The target was a DOMON-like domain-containing protein from Acaryochloris.

Target sequence: MTAFSLQPFGDPHPDITITGTLEREGNQLAIAYTVSGHLDQVMIPSPSLPTRQFDLWEATCLEFFLGQPHQPHYWEFNLSPAGHWNVFHLEAYRQGLQEVEGITELPFHVHHQQTALTLSLTFDLNQIMVASPTLGVGICAVIQSHEQSLTYWALCHPGSEADFHRRDSFILGL

Starting minibinder: MRYEIIELFARKPEIYTLIAPEEKLDSKVRQLMRYAGGKLKVFKEDGEYFVDYNGELYKITAI

The predicted pose of the binder on its target:
């Protein structure tokens, strides 16, 4: 089990902390996020009947990316606190974007309290890949303020812009 | 259909690609090309699709 903490890309940003845990058992990936602090500064979408959607990142959205060693392709997971989701495959850095159509549901748990939001997912890696001995993981979040502005949070921000797709930001091993 | 998004007026143009039906092109281009702090607009002019991203112009072509 690996603990993580996300860093905002610059200022201003809500007065919150985004932390969590990442682990793998065989082909089961488990990720959990905790958004804590001044949640009164953050817009968190209300629970809804889950659907696959685009543009989830235009509001508060928790995300992670999976890459395989020495391969240019990767996957992007978008998780809304409302229950909506998407999973994309990319052939290389911002190339060949397409939904992973074999995935028709992506259940996860969301618990919204006064000072904390938790989101947890267990995912069977066999749905997207043949078993791999290691994965590179990028972890990110988009946080919408109550004033509608967006801030971008990640394990690291290696470039001059917040760019979640950079392979050099997939710094956690799984 | 596979689409190519090519930066215009550049010596070494940036190129992005995606797979989408035409009716989802706007949403998928936005998903593909997003950067934090950037303004991205997909628009149609004279039957062709373009992207304006932070003042840089791109053309979308089916391939």

Every structure and effect on binding here was computed rather than measured.

The first mutant was p.Arg34Lys + p.Tyr35Glu. Binder loop residue Arg34 formed salt bridges with target Glu63 and Glu76, while its neighbour hydrogen-bonded to target Tyr93. Judged against the start, the predicted hold was far looser. The lysine lost both bridges, and the glutamate, though paired with target Arg94, sat near target Glu161 and Asp163. Both swaps probably suited this acidic patch poorly.

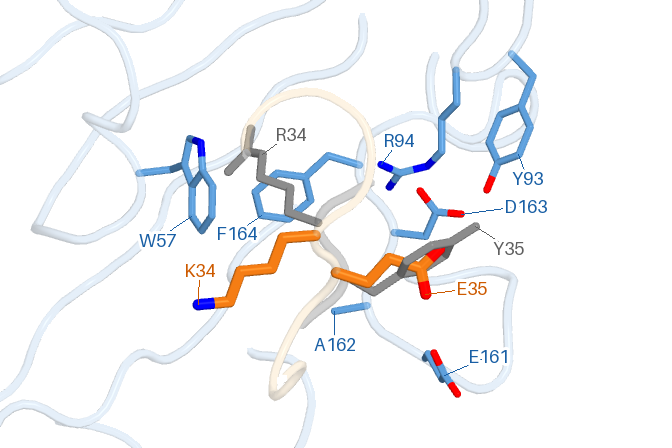
Swaps p.Arg34Lys + p.Tyr35Glu, with old side chains gray, new ones orange and target residues, including Trp57, Arg94 and Asp163, blue. Here and below, any dashes link polar atoms that lie close in one sampled model; the discussion ignores those that don't recur across predictions.

Next came p.Ile19Thr + p.Lys24Arg + p.Ser27Tyr + p.Gln31Lys. The isoleucine paired with target Leu97 through its backbone, the lysine and serine lay by target Phe54, and the glutamine hydrogen-bonded to target Trp57, Glu76 and Asn78. The predicted outcome was a large loss of affinity. No reliable binding mode emerged, leaving the cause unresolved.

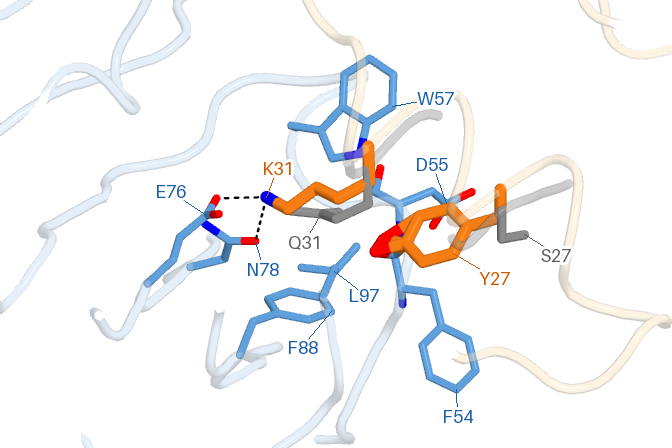
Swaps p.Ser27Tyr + p.Gln31Lys near target Phe54, Trp57 and Glu76.

In p.Ile15Pro + p.Tyr16Trp + p.Arg30Ala + p.Ala36Val, the old residues contacted target Gln95, Arg94, Asp55/Glu58 and Ala162, respectively. With these swaps, affinity was expected to fall sharply. Those acids lost their salt bridges, and backbone hydrogen bonds to target Gln95 and Ala162 vanished, perhaps because proline and branched valine restricted the backbone.

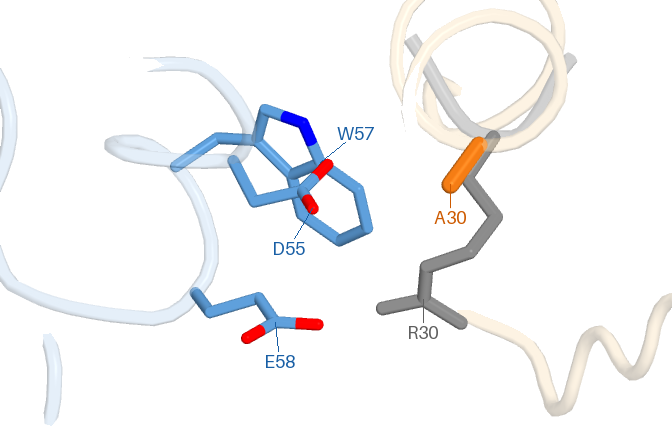
Swap p.Arg30Ala beside target Asp55, Trp57 and Glu58.

The helix mutant p.Arg30Lys + p.Leu32Val replaced that same arginine and a leucine resting against target Arg94 and Leu97. Scoring suggested better binding, making this the running best. The valine kept the leucine's partners, while the lysine gave up the salt bridges and leaned on target Trp57. Those bridges seemed dispensable, though neither swap could be credited alone.

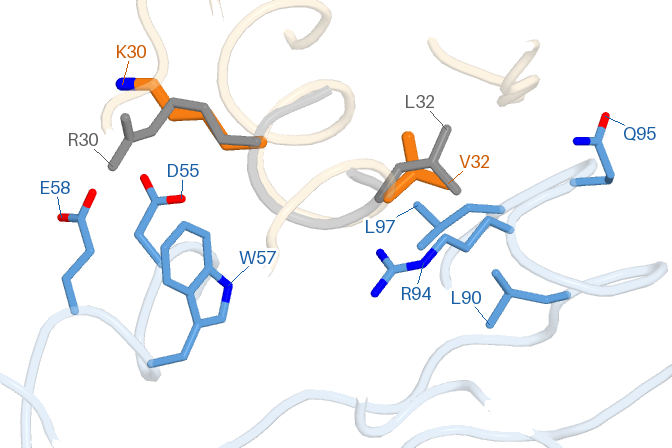
Swaps p.Arg30Lys + p.Leu32Val with target Trp57, Arg94 and Leu97.

Then p.Tyr35Gln removed a tyrosine that hydrogen-bonded to target Tyr93 and Arg94 and lay against Glu161 and Asp163. Compared with the running best, the modelled hold was looser. Glutamine only grazed these residues, and binder Ala36 lost its backbone bond to target Ala162, suggesting the ring had helped seat the loop.

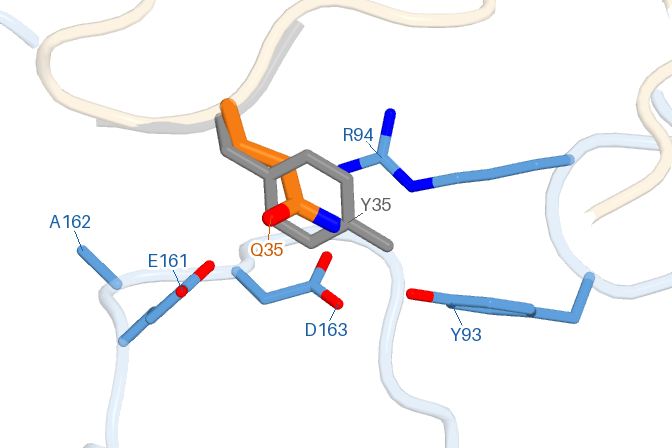
Swap p.Tyr35Gln among target Tyr93, Arg94 and Asp163.

That swap returned in p.Lys12Glu + p.Tyr35Gln + p.Ala36Gly + p.Gly38Ala. Besides the tyrosine, only the alanine had steady partners, target Tyr152 and Ala162. The prediction was a gain of affinity, and all four swaps were carried forward. Glutamine now hydrogen-bonded to target Glu161, and binder Gly36 kept the backbone bond to target Ala162. Glycine's flexibility may have accommodated the glutamine, but it was never tested alone.

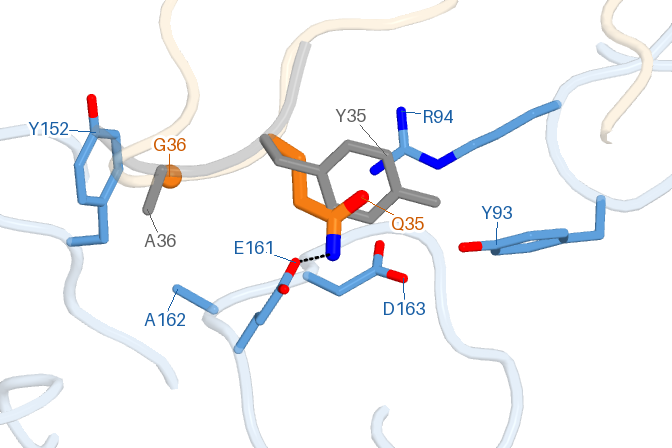
Swaps p.Tyr35Gln + p.Ala36Gly near target Tyr152, Glu161 and Ala162.

With p.Ile19His + p.Lys24Tyr, the binder gave up an isoleucine lying against target Gln98 and a lysine now salt-bridged to target Glu99. Carrying both, it was expected to lose much affinity. It could not be placed confidently, so lost packing and charge pairing remained only possible explanations.

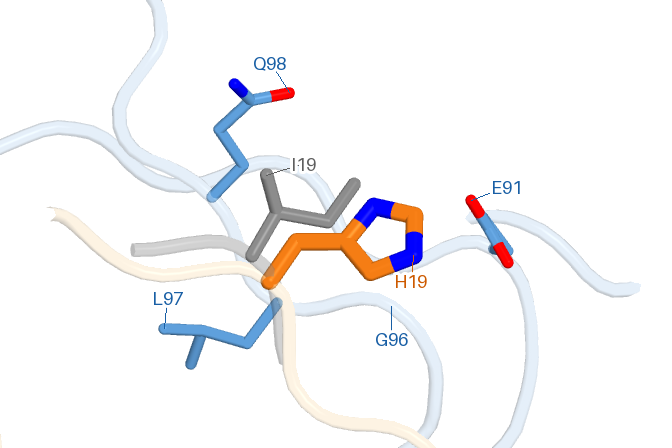
Swap p.Ile19His overlaid on the earlier pose, beside target Leu97 and Gln98.

In p.Lys28Val + p.Lys30Leu + p.Val32Asp + p.Gly36Leu, the old residues' partners included target Glu99, Trp57, Leu97 and Ala162, respectively. Scoring pointed to far poorer binding. The complex was too uncertain to read, although a carboxylate against target Leu97 would plausibly have been costly.

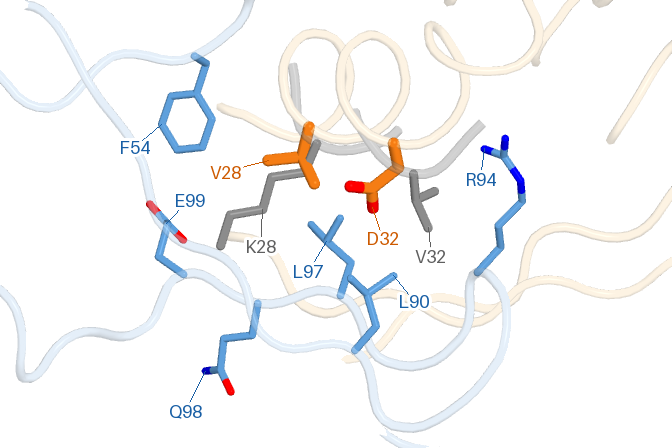
Swaps p.Lys28Val + p.Val32Asp overlaid on the earlier pose, near target Phe54, Leu97 and Glu99.

The pair p.Val32Trp + p.Met33Trp enlarged the valine beside target Arg94 and Leu97 and a methionine that only brushed that arginine. Against the running best, the predicted grip was far looser. No dependable arrangement was found; the two large rings may not have fitted.

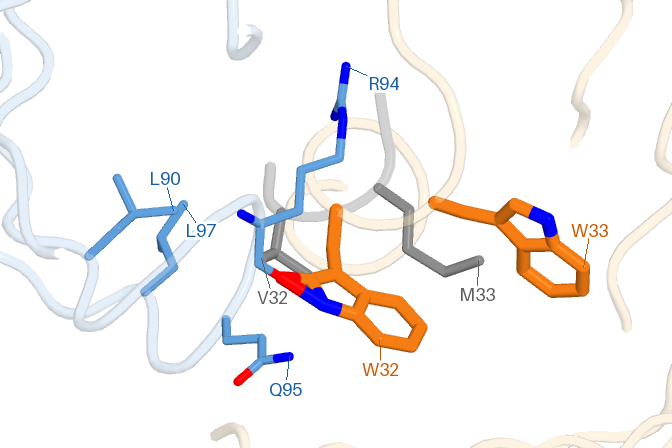
Swaps p.Val32Trp + p.Met33Trp with target Leu90, Arg94 and Leu97.

The single swap p.Lys28Ala trimmed a helix lysine that touched target Phe54 and Leu97 and salt-bridged to Glu99. The predicted outcome was higher affinity, and this became the running best. Alanine still met target Phe54, and binder Gln31 now reached that ring too. A snugger fit apparently outweighed the lost bridge.

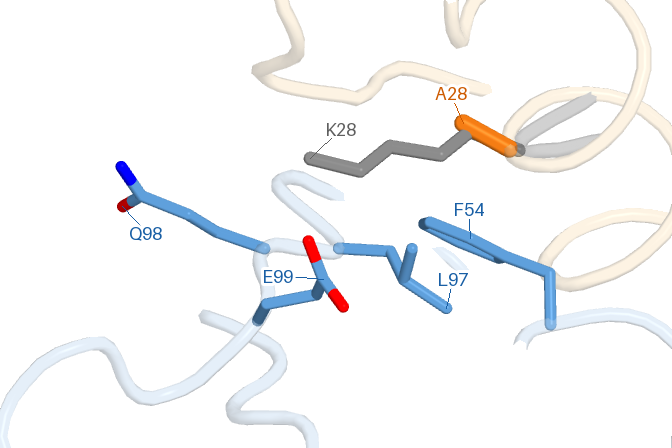
Swap p.Lys28Ala beside target Phe54, Leu97 and Glu99.

In p.Leu18Val + p.Asp26Pro, the strand leucine rested on target Leu97, while the helix aspartate had no steady target partner. With both installed, affinity was expected to hold about steady. Valine scarcely reached the target, while binder Lys30 gained bridges to target Asp55 and Glu58 without evident net benefit. Neither swap was kept.

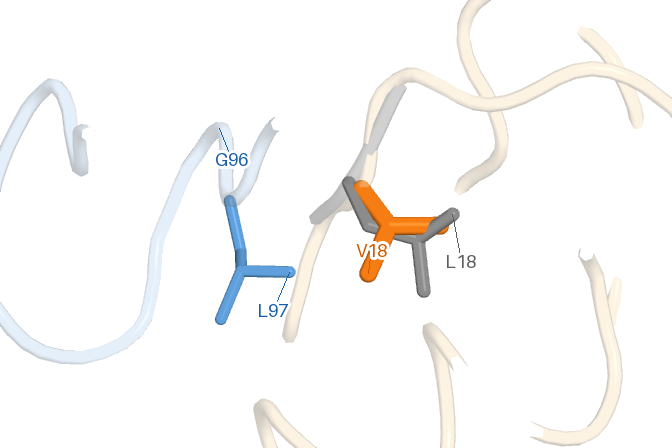
Swap p.Leu18Val near target Gly96 and Leu97.

The mutant p.Glu7Gln + p.Leu18Val shortened the same leucine and neutralized a strand glutamate outside the interface. Scoring suggested essentially unchanged binding. The glutamine found no target partner, and the thinner contact with target Leu97 again seemed tolerable.

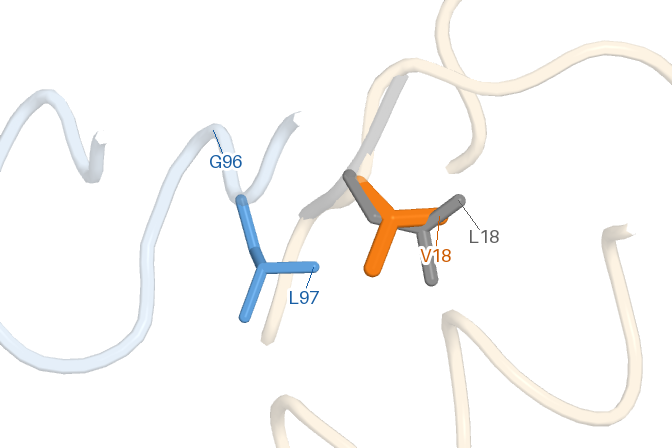
Target Gly96 and Leu97 alongside swap p.Leu18Val.

Next, p.Tyr16Asp + p.Thr17Gln + p.Leu18Val + p.Met33Ser altered the peripheral methionine and three strand residues: the tyrosine against target Arg94, the threonine hydrogen-bonded to target Gln95, Gly96 and Leu97, and that leucine. The modelled hold was far looser than the running best's. No convincing complex formed. Since the valine was tolerated elsewhere, the other swaps were likelier causes, perhaps by disturbing strand pairing.

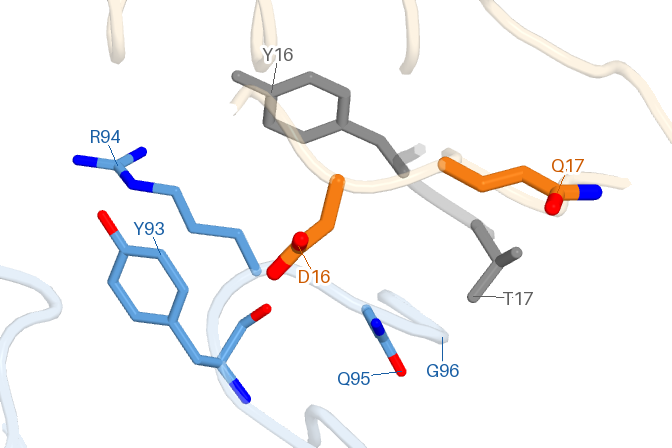
Swaps p.Tyr16Asp + p.Thr17Gln along target Arg94, Gln95 and Gly96.

Neither strand residue replaced in p.Phe43Tyr + p.Ala62Pro touched the target steadily. The prediction was no real change in affinity. Their replacements also stayed off the interface, which probably explained it.

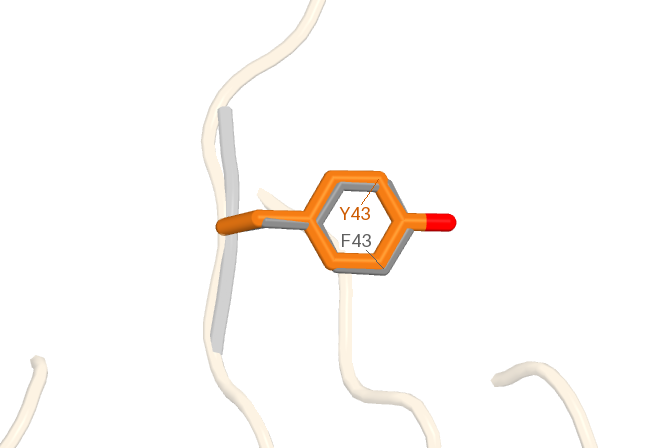
Swap p.Phe43Tyr, with no target residue close enough to draw.

Then p.Leu18Val was tried alone, shortening the side chain against target Leu97. For a binder carrying it, affinity was expected to stay about level. Valine merely skimmed target Gly96 and Leu97, implying the leucine's packing contributed little.

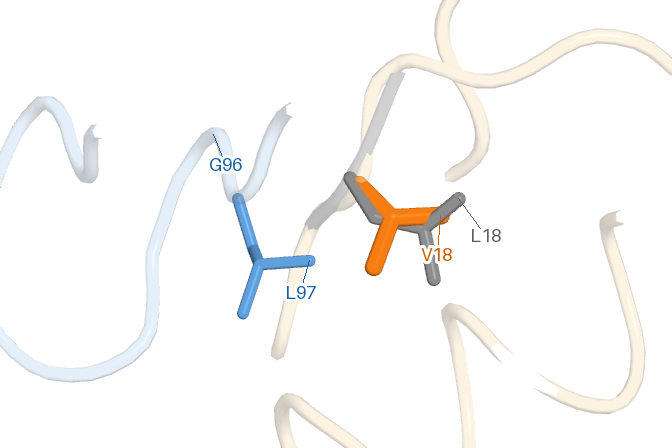
Swap p.Leu18Val facing target Gly96 and Leu97.

The swap p.Ile15Leu changed a strand residue whose backbone hydrogen-bonded to target Gln95. Scoring indicated much the same binding. The bond survived, presumably because either side chain allowed the same backbone shape.

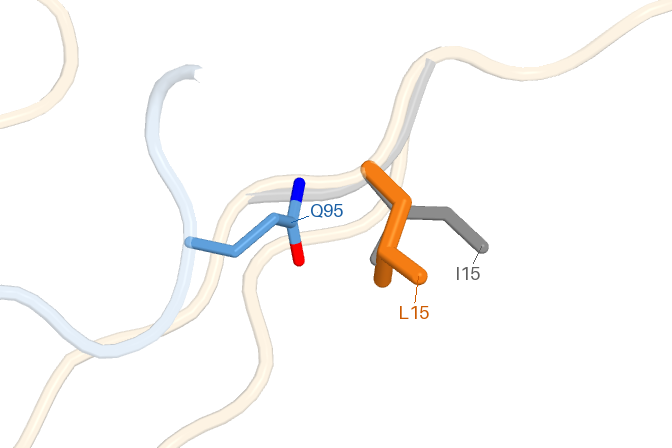
Swap p.Ile15Leu beside target Gln95.

In p.Leu18Thr + p.Gln35Phe, the leucine had touched target Leu97 and the glutamine had hydrogen-bonded to target Glu161. The predicted hold was neither firmer nor looser, and the running best stayed. Threonine bonded to target Leu97's backbone and phenylalanine lay against target Arg94, Glu161 and Asp163, but binder Gly36 lost a hydrogen bond to target Tyr152. Gains and losses may have cancelled.

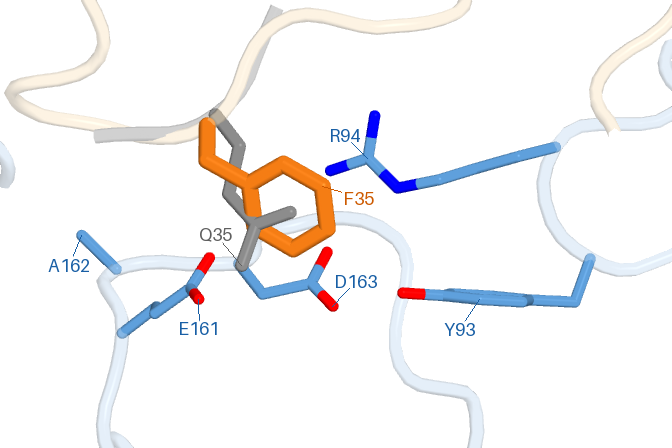
Swap p.Gln35Phe among target Arg94, Glu161 and Asp163.

The mutant p.Ile15Thr + p.Ser27Asp + p.Lys30Leu + p.Val32Ile replaced residues contacting target Gln95, Asp55, Trp57 and Leu97, respectively. The predicted outcome was a large drop in affinity. The new isoleucine touched more of the target, but aspartate put a negative charge beside target Asp55, where serine had hydrogen-bonded, and binder Lys24 lost its bridge to target Glu99. Poorer electrostatics probably contributed.

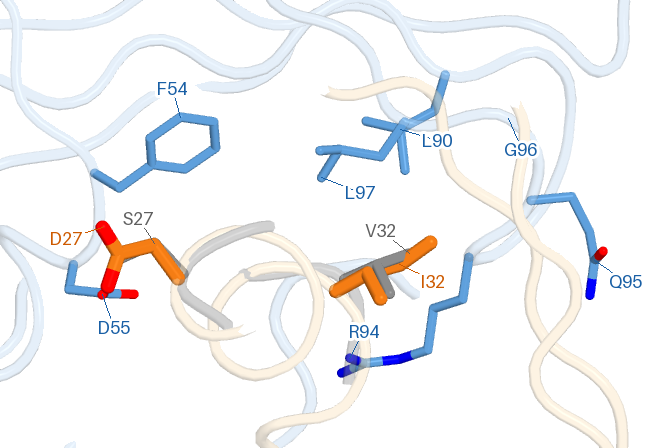
Swaps p.Ser27Asp + p.Val32Ile near target Phe54, Asp55 and Leu97.

In p.Thr17Phe + p.Ser27Met + p.Gln31Lys + p.Arg34Trp, the old residues made polar contacts with target Gln95, Asp55, Trp57/Glu76/Asn78 and Glu63/Glu76, respectively. With these swaps, affinity was expected to fall steeply. Lysine paired with target Glu76 but lost the Trp57 bond, tryptophan could not replace arginine's bridges, and phenylalanine lost the backbone bond to target Leu97. New packing apparently could not repay the broken polar network.

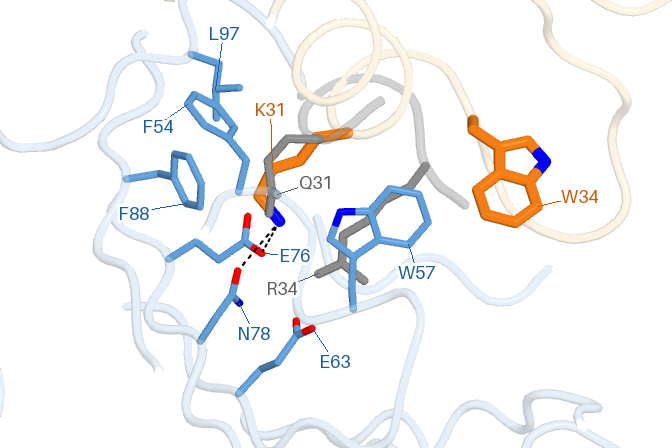
Swaps p.Gln31Lys + p.Arg34Trp with target Trp57, Glu63, Glu76 and Asn78.

The overall best carried p.Lys12Glu + p.Lys28Ala + p.Arg30Lys + p.Leu32Val + p.Tyr35Gln + p.Ala36Gly + p.Gly38Ala. It had a confidently modelled interface and was predicted to bind far better than the start.

Final sequence: MRYEIIELFAREPEIYTLIAPEEKLDSAVKQVMRQGGAKLKVFKEDGEYFVDYNGELYKITAI

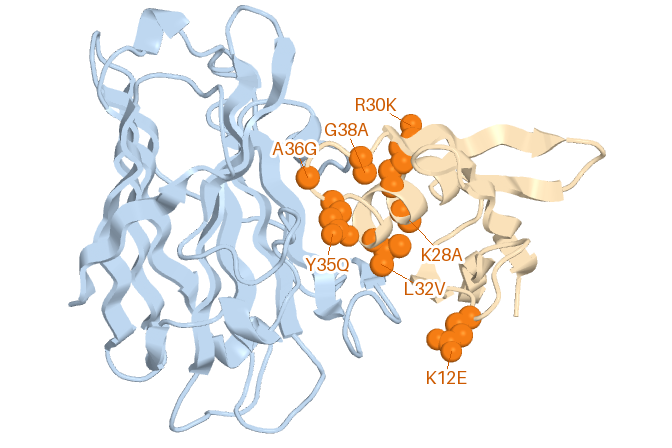
The final complex, with the target pale blue, the binder pale orange and side chains differing from the start as orange spheres.

The predictions favored a binder strand whose Thr17 and Ile19 paired with the target backbone at Gly96 and Leu97. They also favored binder Gln31 bonding to target Trp57, Glu76 and Asn78, and binder Arg34 bridging target Glu63 and Glu76. Every mutant replacing these four fared far worse, though always alongside other swaps.

Around that core, the clearest preference was for a small alanine at binder position 28, against target Phe54. Binder Lys30 with Val32, and Gln35 with Gly36, were favored within their combinations, while position 18 was forgiving. The predictions argued, mostly through combined swaps, against acids at binder positions 27 and 35, tryptophan or aspartate at 32, and branched side chains at 36.